Designing a nanobody against a DsrE family protein

The target is a bacterial DsrE family protein, or possibly one domain of it.

Target sequence: MGLAMGMVPGFAKTKRKKHWVVFEVNVAGPEAWQGILNNVENLQKAFGCENAEIEVGAHGKGLGLIEKSNEAMQERLKQISDAGVIFAACENTMRRMNVKKADLMPFAITVDSGVDEVVRKQEAGWSYIKAGS

Starting nanobody: QVKLEESGGGSVQAGGSLRLSCAASGHTYDYYSMGWFRQVPGKEREGVARILWNGASIWYADSVRDRFTISQDNAKNTVYLQMNSLKLEDTAIYYCTLRYLGGYLGRDDLDVWGQGTQVTVSS

Modelled complex:
Amino acid sequence: MGLAMGMVPGFAKTKRKKHWVVFEVNVAGPEAWQGILNNVENLQKAFGCENAEIEVGAHGKGLGLIEKSNEAMQERLKQISDAGVIFAACENTMRRMNVKKADLMPFAITVDSGVDEVVRKQEAGWSYIKAGS
Amino acid sequence: QVKLEESGGGSVQAGGSLRLSCAASGHTYDYYSMGWFRQVPGKEREGVARILWNGASIWYADSVRDRFTISQDNAKNTVYLQMNSLKLEDTAIYYCTLRYLGGYLGRDDLDVWGQGTQVTVSS
Repeated sequence: MGLAMGMVPGFAKTKRKKHWVVFEVNVAGPEAWQGILNNVENLQKAFGCENAEIEVGAHGKGLGLIEKSNEAMQERLKQISDAGVIFAACENTMRRMNVKKADLMPFAITVDSGVDEVVRKQEAGWSYIKAGS
Repeated sequence: QVKLEESGGGSVQAGGSLRLSCAASGHTYDYYSMGWFRQVPGKEREGVARILWNGASIWYADSVRDRFTISQDNAKNTVYLQMNSLKLEDTAIYYCTLRYLGGYLGRDDLDVWGQGTQVTVSS
């Protein structure tokens, strides 16, 4: 009984470990937004892009991150979207701020409530990150 | 229930071209991506190309960048993969995929896969 190394418990498994992450963005400002995007890219690097599903939900003051008027972030956001990250805008915030879907980055989706989206994602097993705090 | 209908596979000599088509029917949610994975038998599937529902974001694997072009016809819910300058290593089964974005629960329910179409490149 001297060989414990004979155990290979994972040999029969072919499942990859996959990570599901939702970021909540409710802050304004280019420094905060750059830090949030740095964290998104750091997660992609740490896990590998094929092993991470990432959604960035913007509401409140965070909506400005994904508006077309945010010209400084357009190219970076497009590159992150091209890597598979989902950007979602809160429709309640859009209504309050008179922001239309055409005013958002074209790769953004809209969801009825940023808070409800975060809750639904957590109930579905996504890890939650409060971004920019 | 989403269904994907693939067409356009076949055999071609190296340097040649093929065009794959994939039509989606039965889906009702507006935010999705479509694209292709490919699989050589005995190996894991690998992503080839992906396009958002409105064309705003497009991704290509490095191995096919500049040779393959993904495009869409939104009136027909159809995506196309134009494959030019085909190489022996492009031989695989190509699977159309559709992925719903946002608002969806359940990780296994996010992706829909077609039946696959064989692409064979010969010297």

The site spans strands bearing target W20, E53, I86, I109 and T110, helices bearing D82 and E117, and a loop bearing P106 and F107. Numbering is sequential along each chain, and swaps always refer to the binder. All structures and binding outcomes here come from computation, not experiment.

1. Q: Does R107L make the binder stickier to the target?
A: No, it is predicted to be about equally sticky. The CDR3 arginine rests on target W20, while leucine meets target A124 and W126, plausibly an even trade. The starting design remains the baseline, which changes only when a variant beats it.

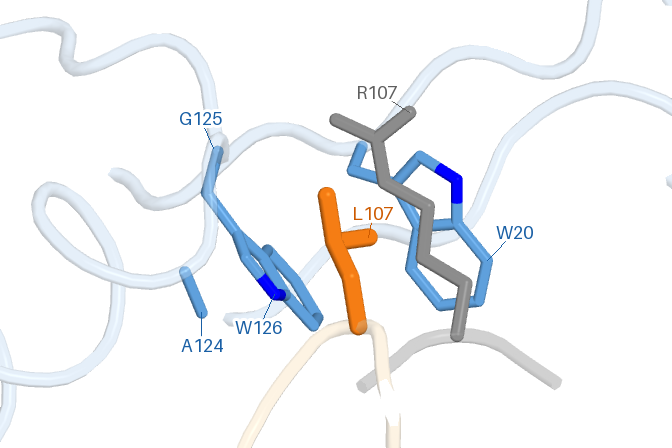
R107L near target W20, A124 and W126, with the old side chain gray, the new one orange and target residues blue. The close-ups each come from a single predicted structure, whose polar contacts are dashed; the text counts only contacts that most of the models share.

2. Q: Does the L101P variant outperform the baseline?
A: No, it underperforms badly in prediction. The CDR3 leucine lies against target I86, and the variant cannot be placed reliably. Proline may both remove a hydrophobic contact and distort the loop.

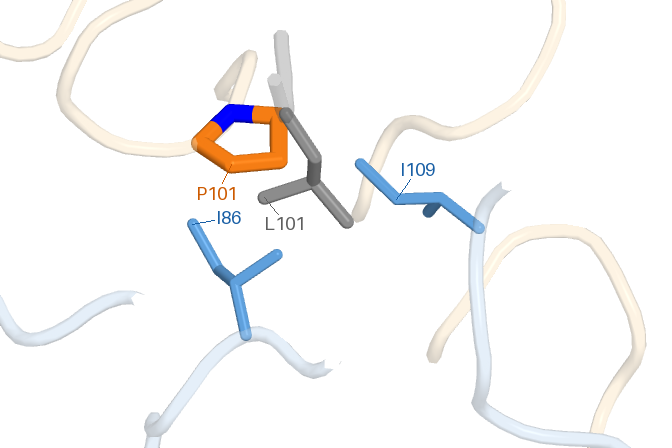
L101P laid onto the earlier pose, near target I86 and I109.

3. Q: Is the variant with A56W, I58K and L101V a poorer binder?
A: Yes, it is predicted to be far poorer, with no dependable pose. In the baseline, binder A56 sits against target P106 and F107, binder I58 hydrogen-bonds through its backbone to target D82, and binder L101 meets target I86. Tryptophan may be too bulky, but no swap is isolated.

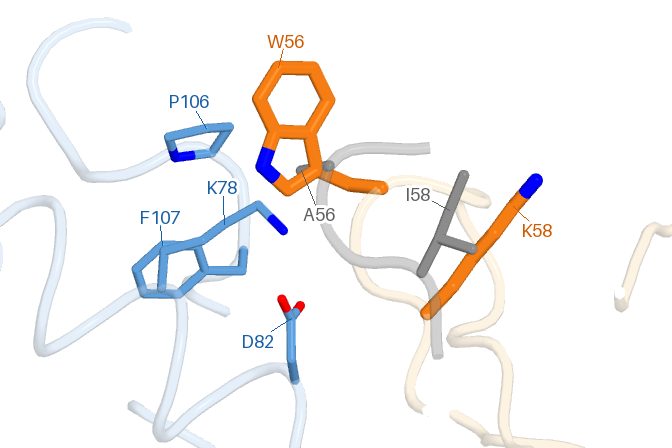
A56W and I58K near target D82, P106 and F107.

4. Q: Does R99N tend to improve or spoil binding?
A: It tends to spoil predicted binding. The CDR3 arginine forms a salt bridge with target E53, despite the like charge of nearby target K18. Asparagine, short and neutral, holds no steady contact, and the binder shifts.

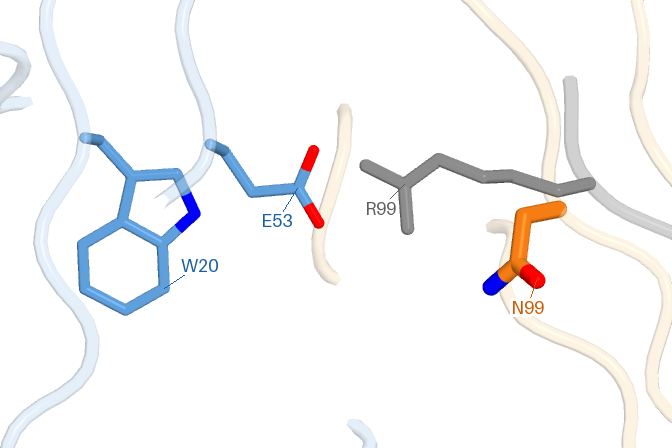
R99N near target W20 and E53.

5. Q: Does G103S make the binder stickier?
A: No, it is modelled as about equally sticky. Glycine hydrogen-bonds to target E117 through its backbone, and serine keeps a bond to the same partner. The swap is not kept.

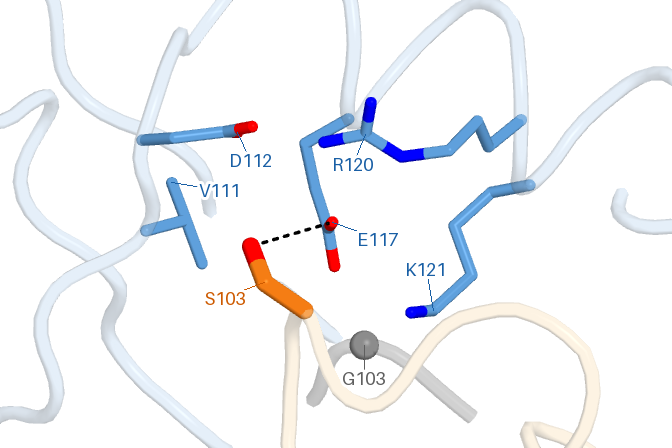
G103S near target E117, R120 and K121.

6. Q: Does the R99Y variant outperform the baseline?
A: No, it is predicted to underperform. Tyrosine still touches and hydrogen-bonds to target E53, but the salt bridge goes and the pose moves. Together with R99N, this suggests that the positive charge matters.

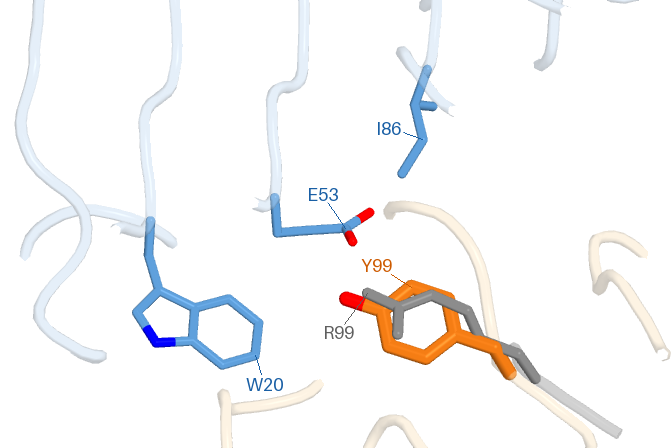
R99Y near target W20, E53 and I86.

7. Q: Is the G106P variant a poorer binder?
A: No, it is predicted to be better and becomes the baseline. Neither residue holds a steady target contact, but neighbouring binder R107 now leans on target G125. Proline may stiffen CDR3 in a useful shape.

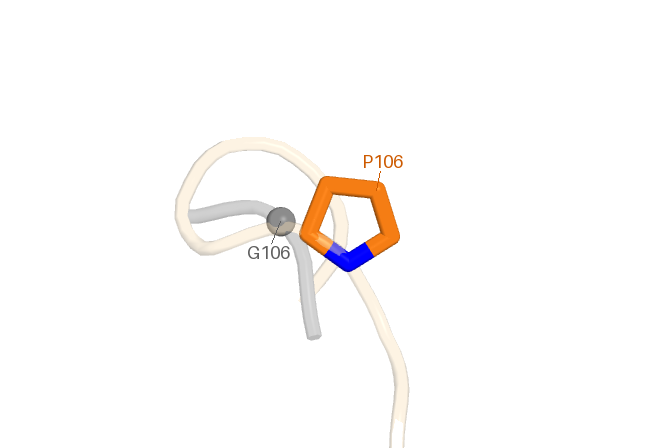
G106P, with no target residue close enough to draw.

8. Q: Does N54M improve or spoil binding?
A: It spoils predicted binding severely. The CDR2 asparagine hydrogen-bonds to the backbone of target P106, which methionine's side chain cannot do. The pose shifts, binder R50 loses its bond to target D82, and binder Y104 meets target E123. The small polar residue probably helps position CDR2.

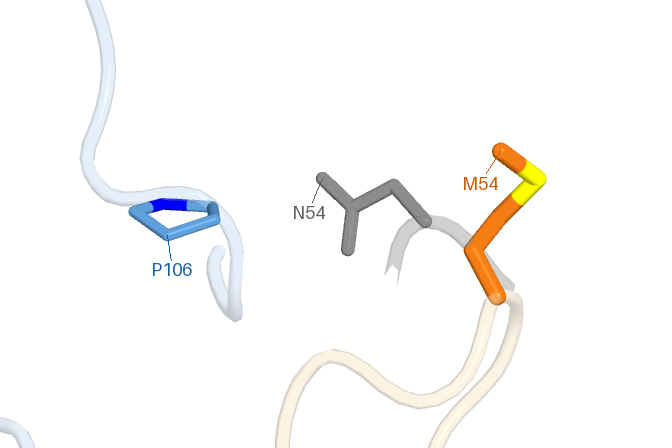
N54M near target P106.

9. Q: Do Y31I, I58N and G102W make the binder stickier?
A: No, it is expected to be far less sticky and has no reliable placement. In the baseline, binder Y31 in CDR1 lies against target K101, I109 and T110, hydrogen-bonding to the last. Binder I58 bonds to target D82, and binder G102 grazes target E55, I109, E117 and K121. Ring loss or crowding by tryptophan could contribute.

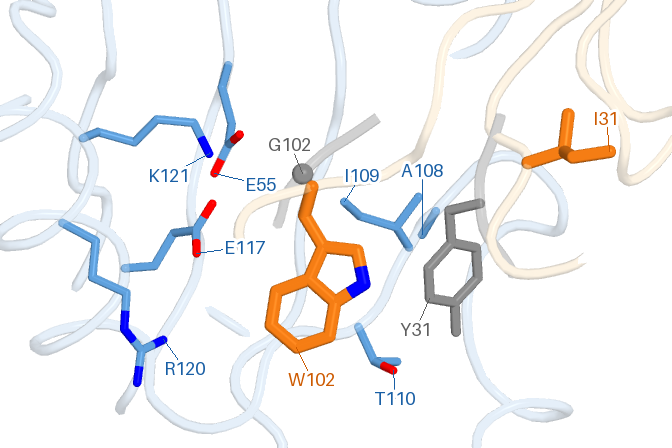
Y31I and G102W laid onto the earlier pose, near target E55, I109, T110 and E117.

10. Q: Does the variant with Y31L, N54D and R107Y outperform the baseline?
A: No, its computed binding is far worse, and its pose is uncertain. Each swap replaces a hydrogen-bonding residue: binder Y31 bonds to target T110, binder N54 to target P106, and binder R107 to target A124 and G125. Their effects cannot be separated.

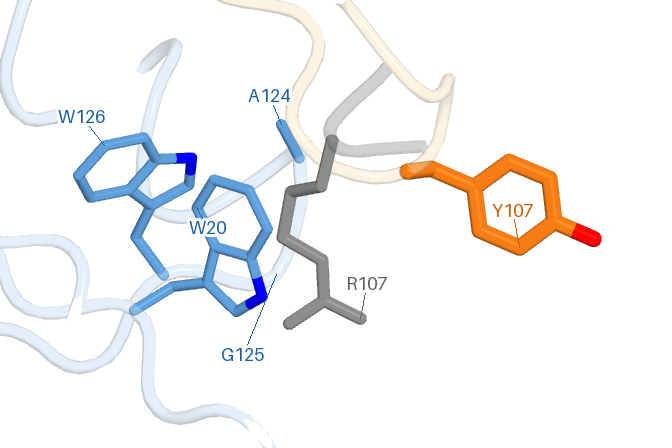
R107Y laid onto the earlier pose, near target W20, A124, G125 and W126.

11. Q: Is the variant with Y31N, G103Y and R107Q a poorer binder?
A: Yes, it is predicted to be poorer. Binder N31 keeps target I109 and a bond to the T110 backbone but loses target K101. Binder Y103 finds no steady partner, and Q107 leaves the target's W20 patch, only brushing target M5. The pose also shifts, so the cause is unclear.

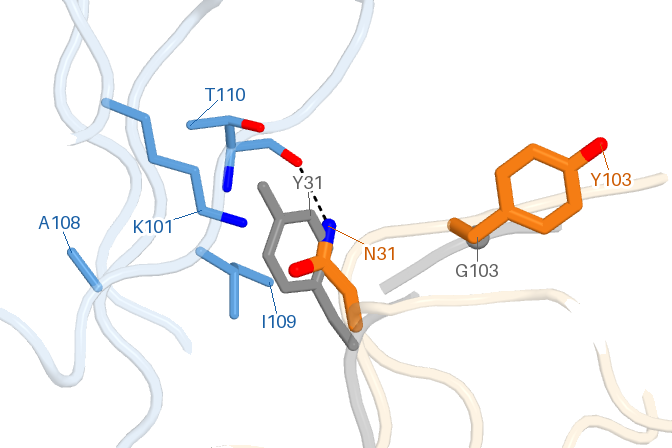
Y31N and G103Y, shown with target K101, I109 and T110.

12. Q: Does D111Y tend to improve or spoil binding?
A: It improves predicted binding and joins the baseline. The CDR3 aspartate has no steady partner, whereas tyrosine rests against target E53 and hydrogen-bonds to it. Removing a negative charge near that glutamate may also help. Binder Y31 does lose its bond to the target T110 backbone.

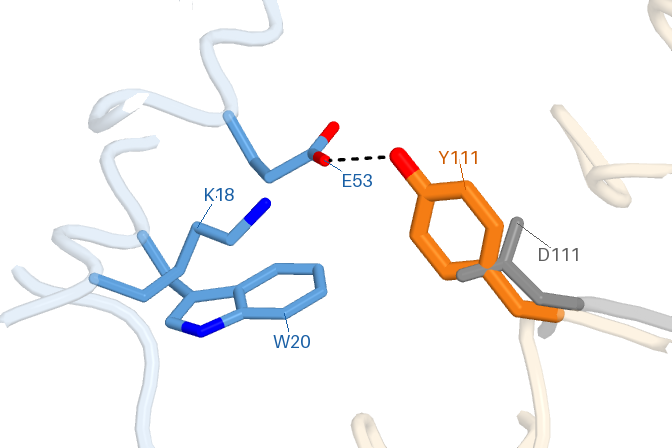
D111Y near target K18, W20 and E53.

13. Q: Do R50Y, S57N and R99W make the binder stickier?
A: No, it is modelled as far less sticky, with no trustworthy pose. In the baseline, binder R50 bonds to the target A83 backbone, binder S57 to target S81 and D82, and binder R99 to target E53. Losing that salt bridge probably contributes, given the earlier single swaps.

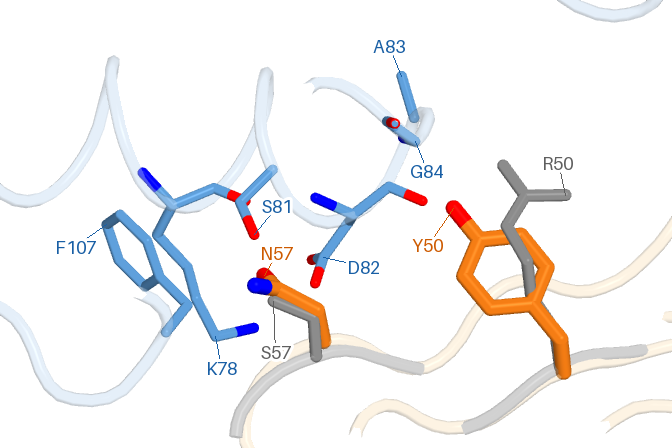
R50Y and S57N laid onto the earlier pose, near target S81, D82 and A83.

14. Q: Does the variant with Y31H, G103S and R107P outperform the baseline?
A: No, it is predicted to underperform. Histidine loses target K101 and the hydrogen bond to target T110. Serine, like glycine, only skims target K121. Proline touches target W20 and A124 but lacks arginine's bonds to the target backbone.

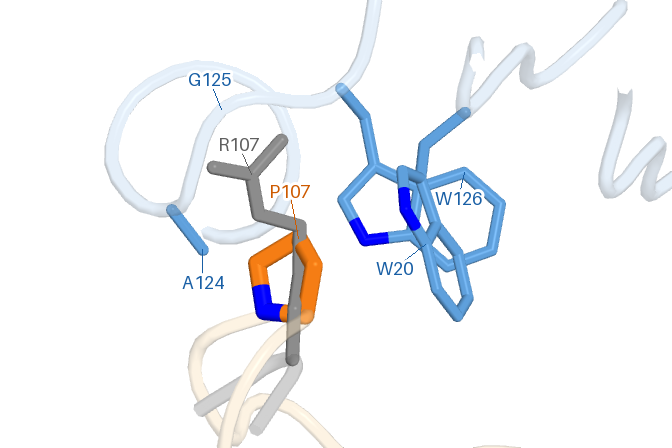
R107P near target W20, A124, G125 and W126.

15. Q: Does Y31H alone make a poorer binder?
A: Yes, predicted binding is poorer. Histidine retains only target I109, apparently lacking the reach of tyrosine and its hydroxyl. This swap could explain the previous variant's loss.

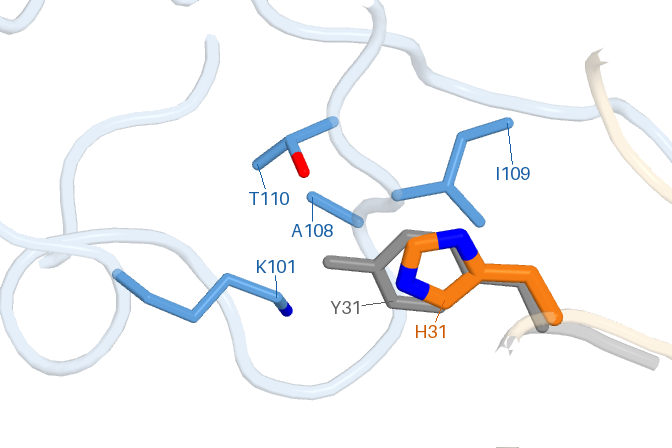
Y31H near target K101, I109 and T110.

16. Q: Do D30K, G103S and R107V improve or spoil binding?
A: They improve predicted binding, and all three enter the baseline. Lysine just brushes target T110, and serine target K121. Valine keeps arginine's contacts with target W20, G125 and W126 and forms a backbone-to-backbone hydrogen bond with target A124. In CDR2, binder W59 gains contact with target A83, while binder R50 loses its bond there.

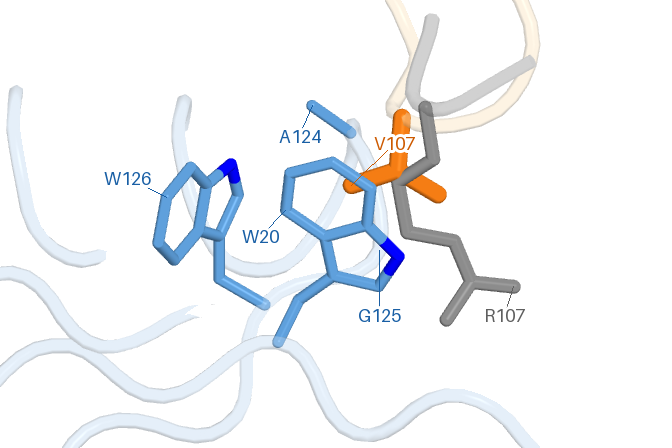
R107V near target W20, A124, G125 and W126.

17. Q: Does the reversal V107R make the binder stickier?
A: No, it is predicted to be less sticky, so valine stays. Arginine covers the same residues but bonds to the backbone of target G125 instead of A124. Binder W59, R99 and Y104 lose contacts with target A83, W20 and D112 respectively, though other bonds form. This isolates a benefit from valine, perhaps a more compact fit.

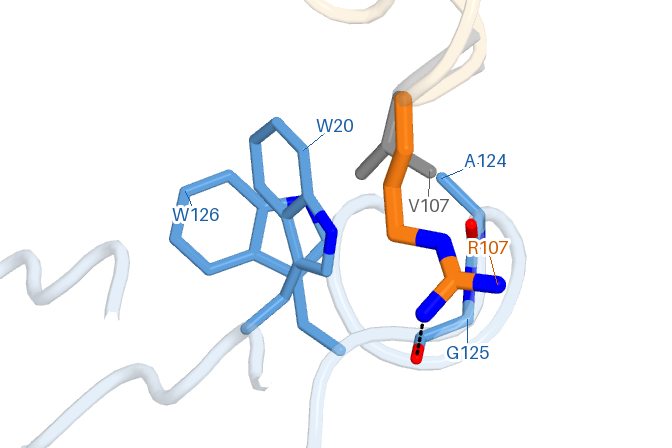
V107R near target W20, A124, G125 and W126.

18. Q: Does the Y31V variant outperform the baseline?
A: No, it underperforms by a wide predicted margin. Valine keeps none of tyrosine's contacts with target K101, I109 and T110. The pose shifts, binder Y32 moves onto target I86 and I109, and binder L101 leaves target I86. The tyrosine appears to anchor CDR1.

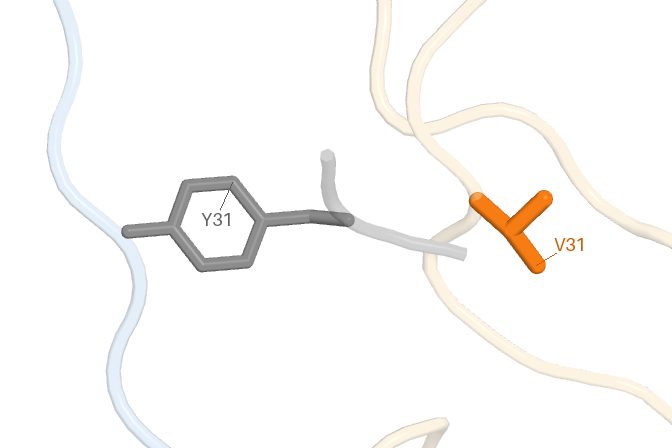
Y31V with the old binder laid onto the new pose and no target residue close enough to draw.

The best design is variant 16, carrying D30K, G103S, G106P, R107V and D111Y. It has a confidently modelled interface and is predicted to bind far better than the start.

Final sequence: QVKLEESGGGSVQAGGSLRLSCAASGHTYKYYSMGWFRQVPGKEREGVARILWNGASIWYADSVRDRFTISQDNAKNTVYLQMNSLKLEDTAIYYCTLRYLGSYLPVDDLYVWGQGTQVTVSS

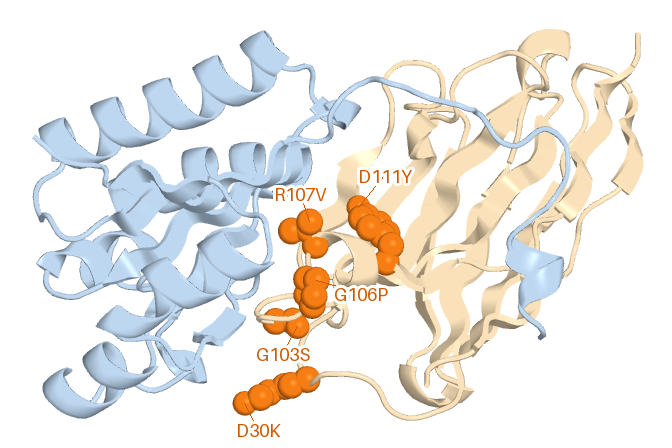
The whole final complex, with the target pale blue, the binder pale orange and side chains that differ from the start as orange spheres.

Against this target, the predictions favor a binder with tyrosine at 31 against target K101, I109 and T110, asparagine at 54 bonding to the target P106 backbone, and leucine at 101 covering target I86 and I109. Target E53 is best served by binder R99's positive charge together with binder Y111's ring and hydroxyl. Binder S57 and I58 add hydrogen bonds around target D82, though neither is tested alone.

In CDR3, the predictions also favor proline at 106 and compact valine at 107, beside target W20 and W126. Leucine at 107 brings no gain in the starting design, and neither D30K nor G103S shows an independent benefit. The binder changes to avoid are smaller side chains at 31, methionine at 54, neutral residues at 99 and proline at 101.